Engineer: The target is the DUF1127 domain-containing protein from Mesorhizobium.

Target sequence: MLAIVREEQPAAPVRHERNPVMFDNLVSRARASIAKRRQYNRLVAEIENLSGRDLADLRADRSEMLYQIHKQIYG

Starting binder: MSEPVSDAERARLFRRLLRLVARARRVVREGRDPEEIERQLRRIAREIKEVKRRLGSPILFNIAISPLKRNIRDYGPIAEEVIREVQA

Here is the predicted structure of the unmutated complex.
């Protein structure tokens, strides 16, 4: 008796988007952004912890150093 | 095998390097005796080389020493030699 064959077809296409993969990508990018901000803040804090005398001896190079640090991290 | 430095330790080494660069500029600006200037710059250069090795970041190193590099001719021939030595 083989005239009746039930075939399991998928129902209508799955309506769900691939939210788990997209969500993982968003979380990963957020973690990377937080890590970059922490690294940048650490280096900036070390420049800001210099004495006023040391900052004066480096003259106006503070702004250039901050720019180059930002470029290294975010670049 | 040596352990890589942490981000926090690298930042502290970066600050130490900035302090050494500031000291070098002060020695050159305020020094009066060429032999004393050379002695102090050589001592500072030895410390800079040590920090450079521990820092492990050529980019952060170049950022920190850029105040010396930008005005290298203003420091005279002794300082120029020392500045080139730490970059080698």
């Amino acid at each position: 008796m083989l005239a009746i064959v039930r075939e399991e077809q998928p129902a209508a296409p799955v309506r769900h988007e691939r939210n788990p993969v997209m969500f993982d990508n968003l979380v990963s990018r957020a973690r990377a952004s937080i890590a970059k901000r922490r690294q940048y803040n650490r280096l900036v804090a070390e420049i800001e912890n210099l004495s006023g005398r040391d900052l004066a001896d480096l003259r106006a190079d503070r702004s250039e150093m901050l720019y180059q640090i930002h470029k290294q991290i975010y670049g | 095998m040596s352990e890589p430095v942490s981000d926090a330790e690298r930042a502290r080494l970066f600050r130490r390097l900035l302090r050494l660069v500031a000291r070098a500029r002060r020695v050159v600006r305020e020094g009066r005796d060429p032999e004393e200037i050379e002695r102090q710059l050589r001592r500072i250069a030895r410390e800079i080389k040590e920090v450079k090795r521990r820092l492990g970041s050529p980019i952060l190193f170049n950022i920190a020493i850029s105040p010396l590099k930008r005005n290298i001719r203003d420091y005279g021939p002794i300082a120029e030699e020392v500045i080139r030595e730490v970059q080698a």

Analyst: Every structure and binding outcome here is inferred by computation, not observed.

Engineer: The first round makes the binder substitutions M1->K, A22->L and I63->M. What happens?

Analyst: Together they are predicted to stabilize the complex, giving a new incumbent. L22, in helix 1, rests against target D54 and L58 as alanine did, and M63, in helix 3, still meets target M65, Q68 and I69. Residue 1 makes no lasting contact in either form. Binder N71 gains a hydrogen bond to target R59, while binder F14 loses target I69. The new hydrophobic side chains may fit better, but no single substitution can take the credit.

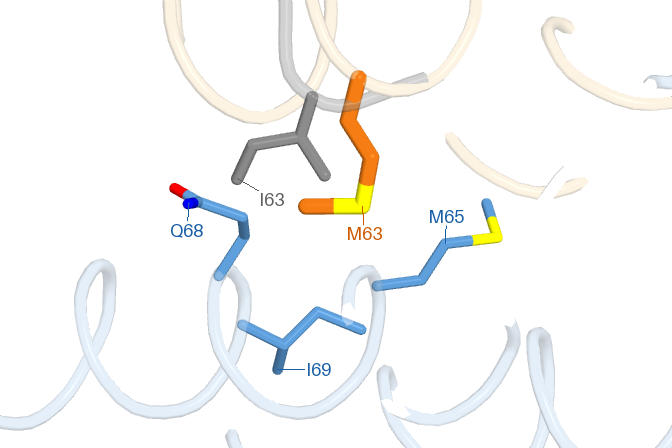
I63->M beside target M65, Q68 and I69, with the old side chain gray, the new one orange and target residues blue. Only one of the repeated predictions is pictured each time, with dashes for its possible hydrogen bonds; the description keeps to bonds found in a majority of the models.

Engineer: What about P67->I, in helix 3?

Analyst: That is expected to be a stronger binder, and it becomes the incumbent. Proline touches target L58, while isoleucine also reaches target M65, and binder F14 recovers target I69. Fuller coverage of this hydrophobic patch probably helps, as may replacing a proline within a helix.

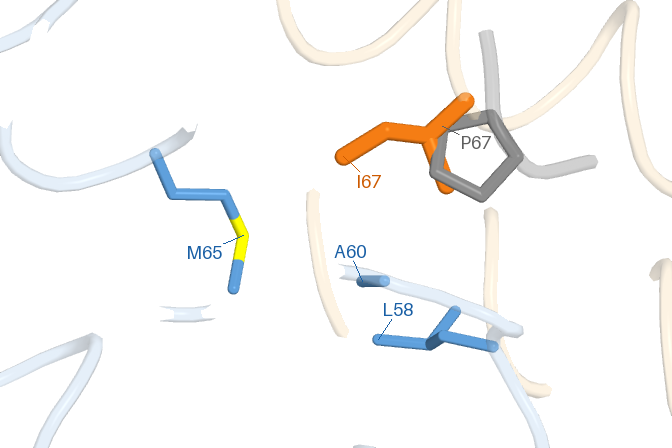
P67->I with target L58, A60 and M65.

Engineer: Suppose we combine D7->W, R26->Q and R70->H.

Analyst: The set is predicted to destabilize the complex severely, so the incumbent stays. W7 extends from target Q39 to R42 and L43, and H70 settles against target R59. However, Q26 gives up arginine's salt bridges to target D54 and D57, and binder A11 and F14 lose packing. The added contacts apparently fail to make up for those losses.

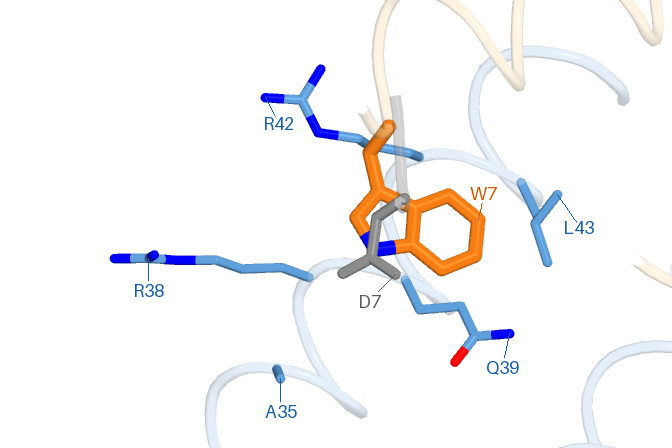
D7->W among target A35, R38, Q39, R42 and L43.

Engineer: And R10->N alone, in helix 1?

Analyst: A much weaker binder is expected, and we keep the incumbent. Arginine has no persistent contact with the target, and asparagine only grazes target Q39. The contacts don't explain so large a drop.

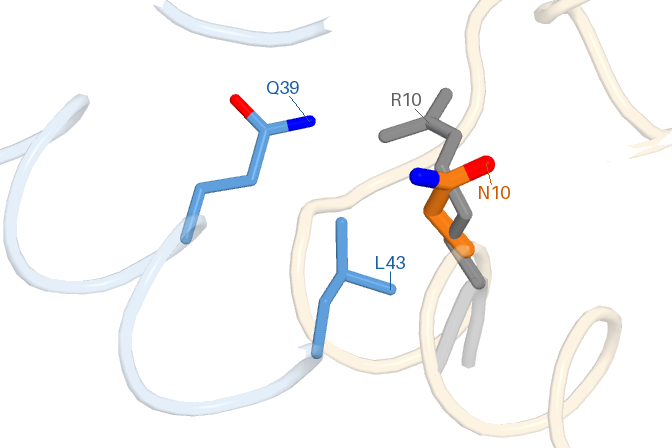
R10->N near target Q39 and L43.

Engineer: How does N71->D fare in helix 3?

Analyst: It is predicted to destabilize the complex greatly and is dropped. Binder N71 lies against target L58 and hydrogen-bonds to its backbone. The variant has no reliable placement, so its contacts are unknown. Plausibly, aspartate cannot donate that hydrogen bond, and its charge is unwelcome near target D57.

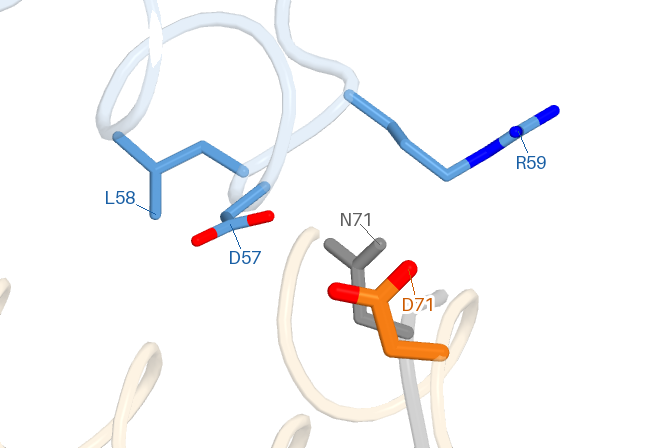
N71->D with target D57, L58 and R59.

Engineer: Take A8->R, V21->A and R26->S, all in helix 1.

Analyst: This should be a far weaker binder, according to the predictions, so the incumbent holds. R8 brings positive charge close to target R42, A21 no longer reaches target L58, and S26 loses the salt bridges to target D54 and D57. Repulsion, lost packing and lost charge pairing could all contribute.

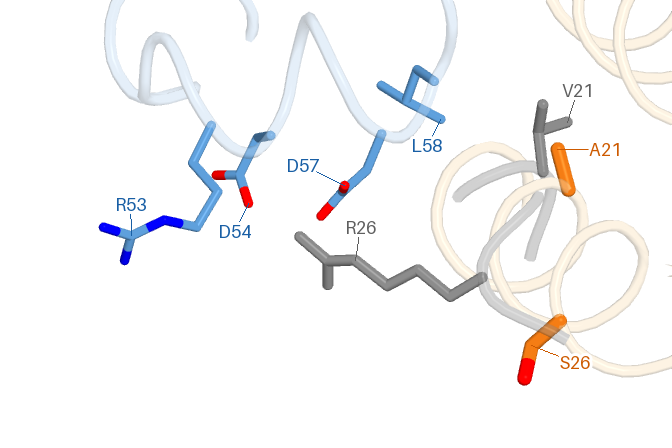
R26->S and V21->A with target R53, D54, D57 and L58.

Engineer: What does R25->A do?

Analyst: It is predicted to stabilize the complex and is carried forward. R25, in helix 1, hydrogen-bonds to the backbone of target D57 but presses against target R59, another positive residue. Alanine only brushes D57, and binder R29 takes over the backbone bond and packs there. The likely benefit is less repulsion, with a neighbor preserving the useful interaction.

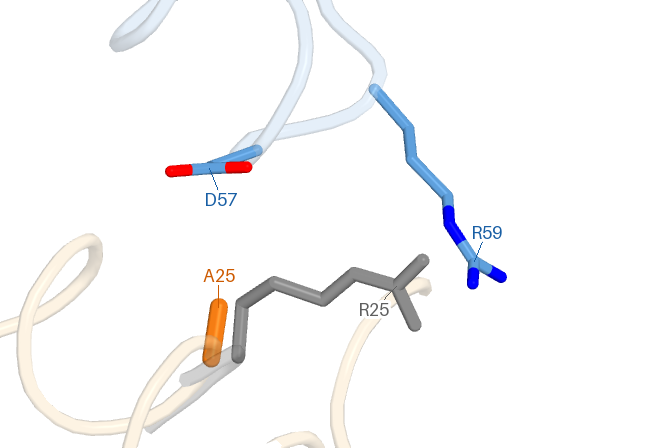
R25->A beside target D57 and R59.

Engineer: How about F14->N, in helix 1?

Analyst: We expect a weaker binder, leaving the incumbent in place. The phenylalanine ring spans target L43, E46, I47 and I69, whereas asparagine retains only L43. Binder D7 also loses target Q39. A small polar side chain seems poorly suited to this mostly hydrophobic surface.

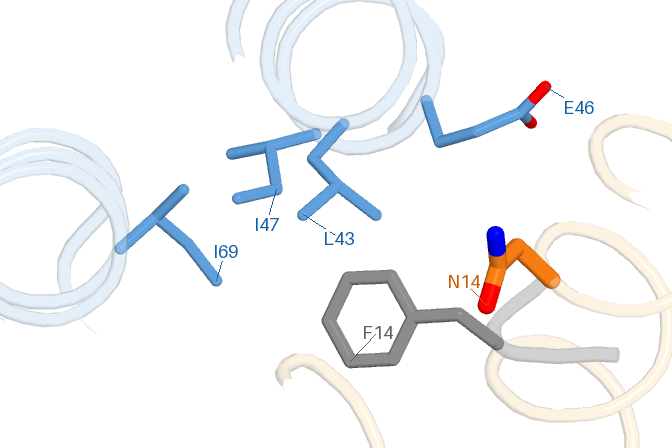
F14->N with target L43, E46, I47 and I69.

Engineer: And I67->L?

Analyst: The predicted stability of the complex is essentially unchanged, so isoleucine stays. Leucine trades target L58 and M65 for target A60. Binder L22 picks up target D57 and binder M63 picks up target I69, while binder F14 loses target E46. These shifts seem to balance, suggesting that either aliphatic shape will serve.

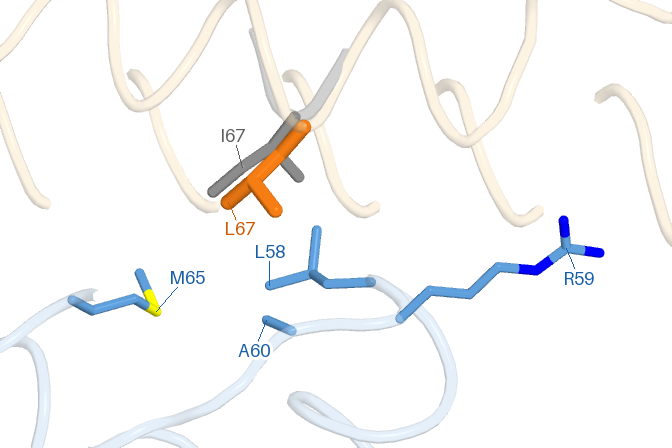
I67->L among target L58, R59, A60 and M65.

Engineer: What follows from L22->W, I59->V and R70->Q together?

Analyst: They are predicted to destabilize the complex sharply, and none is kept. In the incumbent, L22 sits on target D54 and L58, I59 sits on target Q72, and R70 hydrogen-bonds to the backbone of target R59. The variant cannot be positioned with confidence. Tryptophan may be too bulky, but the effects can't be separated.

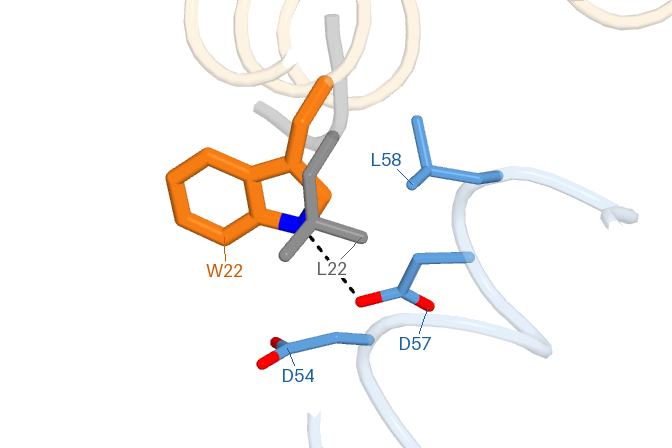
L22->W with target D54, D57 and L58.

Engineer: Consider R10->L, R26->A and I59->V.

Analyst: The expected result is a much weaker binder, so the incumbent remains. L10 gains packing on target Q39 and L43, binder D7 hydrogen-bonds to Q39, and V59 keeps target Q72. But A26 loses the salt bridges to target D54 and D57, and binder R29 stops packing on D57. Loosening that acidic patch is a plausible cause, though the other substitutions may share the blame.

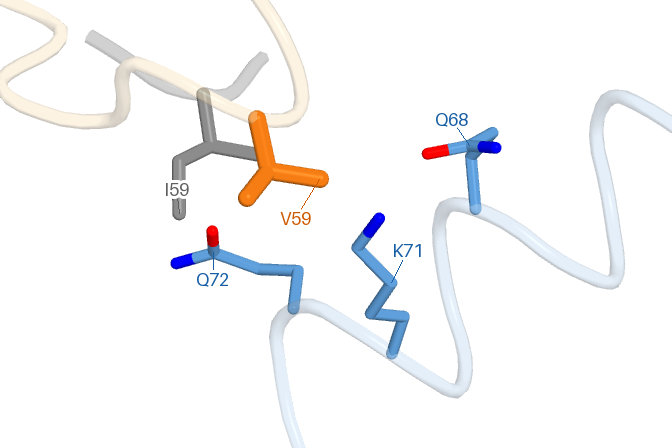
I59->V near target Q68, K71 and Q72.

Engineer: What about L22->F by itself?

Analyst: It is predicted to destabilize the complex substantially, and leucine stays. Phenylalanine keeps target L58 but exchanges target D54 for L50. Binder R26 and R29 both lose their salt bridges to target D57, suggesting that the larger ring disturbs the neighboring charge pairs.

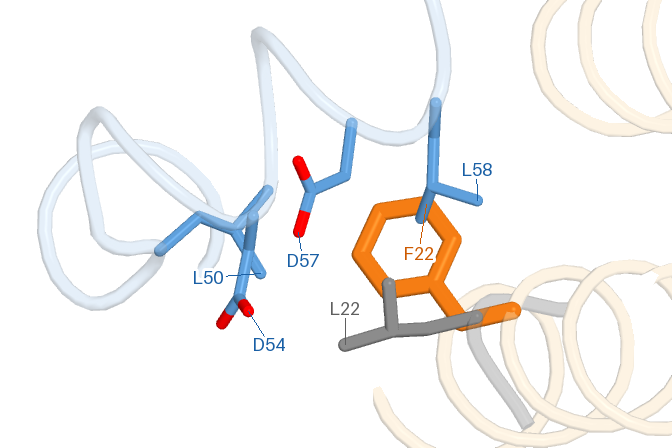
L22->F among target L50, D54, D57 and L58.

Engineer: And L22->T?

Analyst: Here too a far weaker binder is expected, and the incumbent stands. Threonine loses target D54 and scarcely reaches target L58, while binder R19 loses its salt bridge to D54. A short, polar, beta-branched residue probably suits both the site and the helix poorly. Size alone is an incomplete explanation, since the starting alanine packs on both D54 and L58.

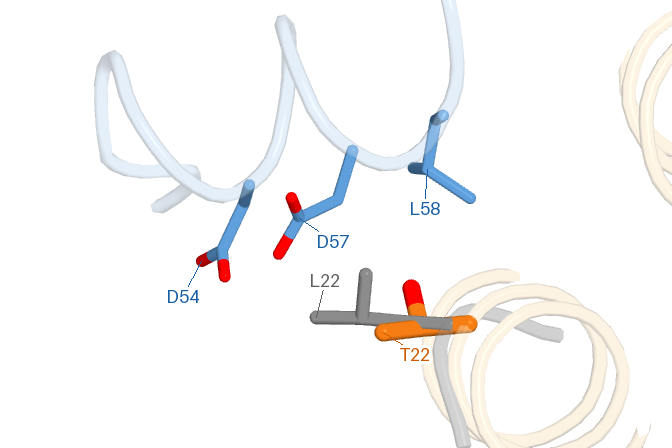
L22->T with target D54, D57 and L58.

Engineer: What happens with R19->I, R26->D and I59->V?

Analyst: A large destabilization of the complex is predicted, so these are discarded. In the incumbent, R19 pairs with target D54, R26 pairs with target D54 and D57, and I59 touches target Q72. No dependable binding arrangement emerges for the variant. Removing both arginines and facing the acidic patch with aspartate is probably costly, and the valine's own effect is unresolved.

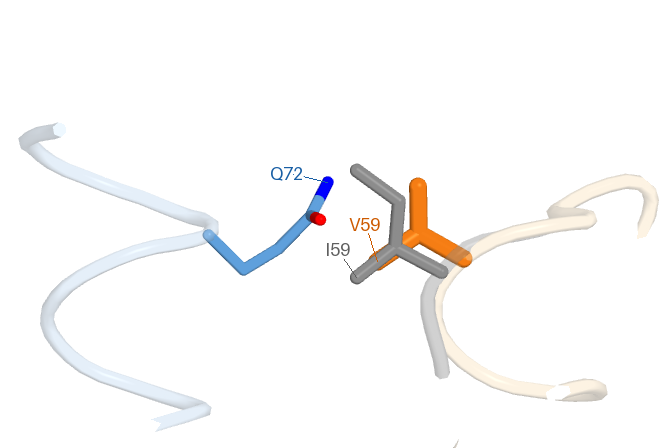
I59->V beside target Q72, with the variant overlaid on the earlier design's pose.

Engineer: How does R26->S do alone?

Analyst: It is expected to be a weaker binder, and arginine is retained. Serine loses the salt bridges to target D54 and D57, and binder R29 loses its packing on D57. This isolates position 26, where the salt bridges appear to outweigh the repulsion from nearby target R53. The drop is milder than with A8->R and V21->A included, hinting that those add harm, although that comparison uses an earlier incumbent.

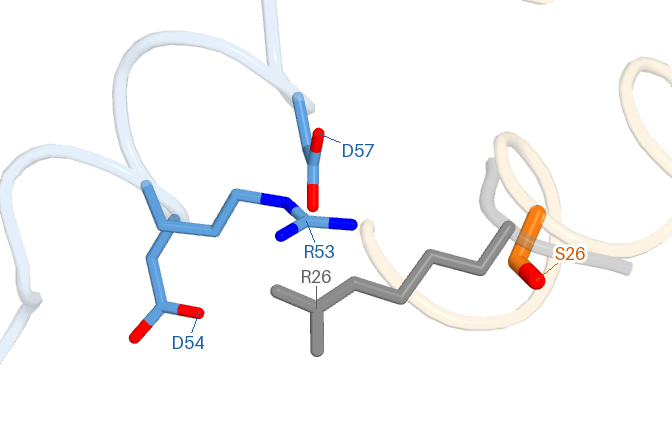
R26->S with target R53, D54 and D57.

Engineer: What about R10->N, K69->E and D74->S?

Analyst: This combination is predicted to stabilize the complex and becomes the incumbent. N10 only skims target Q39 and L43, and positions 69 and 74, in helix 3, make no sustained target contact before or after. Elsewhere, binder S57 gains packing on target Q72, and binder L60 on target Q68. The effect may be indirect, and the contacts don't identify which substitution is responsible. R10->N alone is strongly unfavorable in the predictions for an earlier incumbent, so its effect may depend on the rest of the sequence.

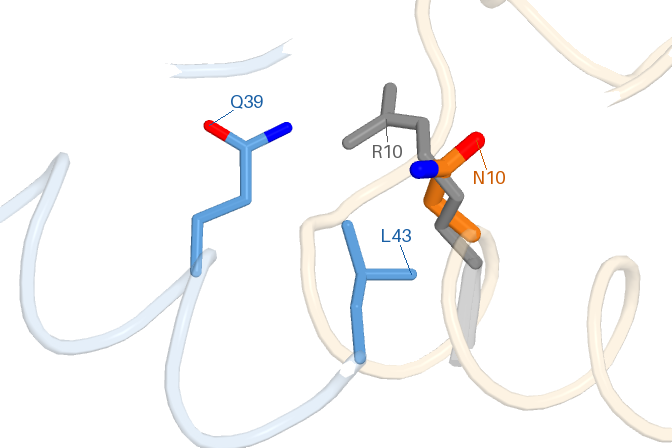
R10->N beside target Q39 and L43.

Engineer: Which design is best overall?

Analyst: That last incumbent, which is expected to be a far stronger binder than the start and has a confidently modelled interface. It carries M1->K, R10->N, A22->L, R25->A, I63->M, P67->I, K69->E and D74->S.

Final binder: KSEPVSDAENARLFRRLLRLVLRAARVVREGRDPEEIERQLRRIAREIKEVKRRLGSPILFNMAISILERNIRSYGPIAEEVIREVQA

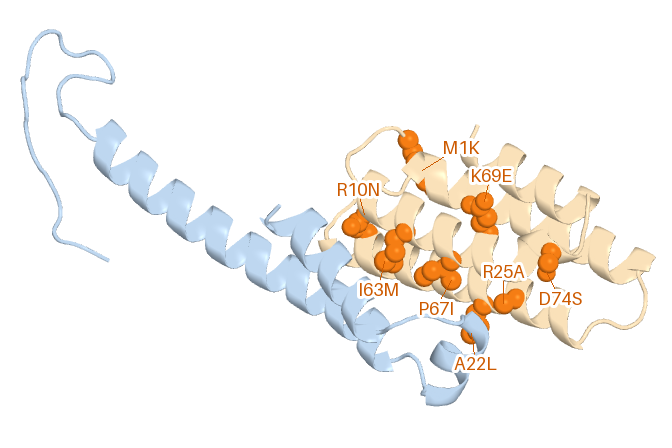
The whole final complex, with the target pale blue, the binder pale orange and side chains that differ from the start as orange spheres.

Engineer: What does this target want from a binder?

Analyst: The predictions favor hydrophobic coverage with well-placed charges beside it. Binder position 14 suits a large nonpolar side chain such as phenylalanine, against target L43, I47 and I69. Target L58 is covered by binder V21, L22 and I67, with leucine preferred to phenylalanine or threonine at 22, and isoleucine or leucine acceptable at 67. Binder L18, I59, L60 and M63 extend the packing along the target's helix from M65 to Q72, though none is tested alone.

Among polar contacts, the predictions favor arginine at binder position 26 for target D54 and D57, supported by binder R29, and asparagine at 71 for the backbone of target L58. At binder position 25, alanine is preferred to an arginine crowding target R59. They disfavor stripping positive charge from opposite the acidic patch, making position 14 small and polar, or placing aspartate at 71. Extra contacts offer little predicted benefit when those salt bridges are lost.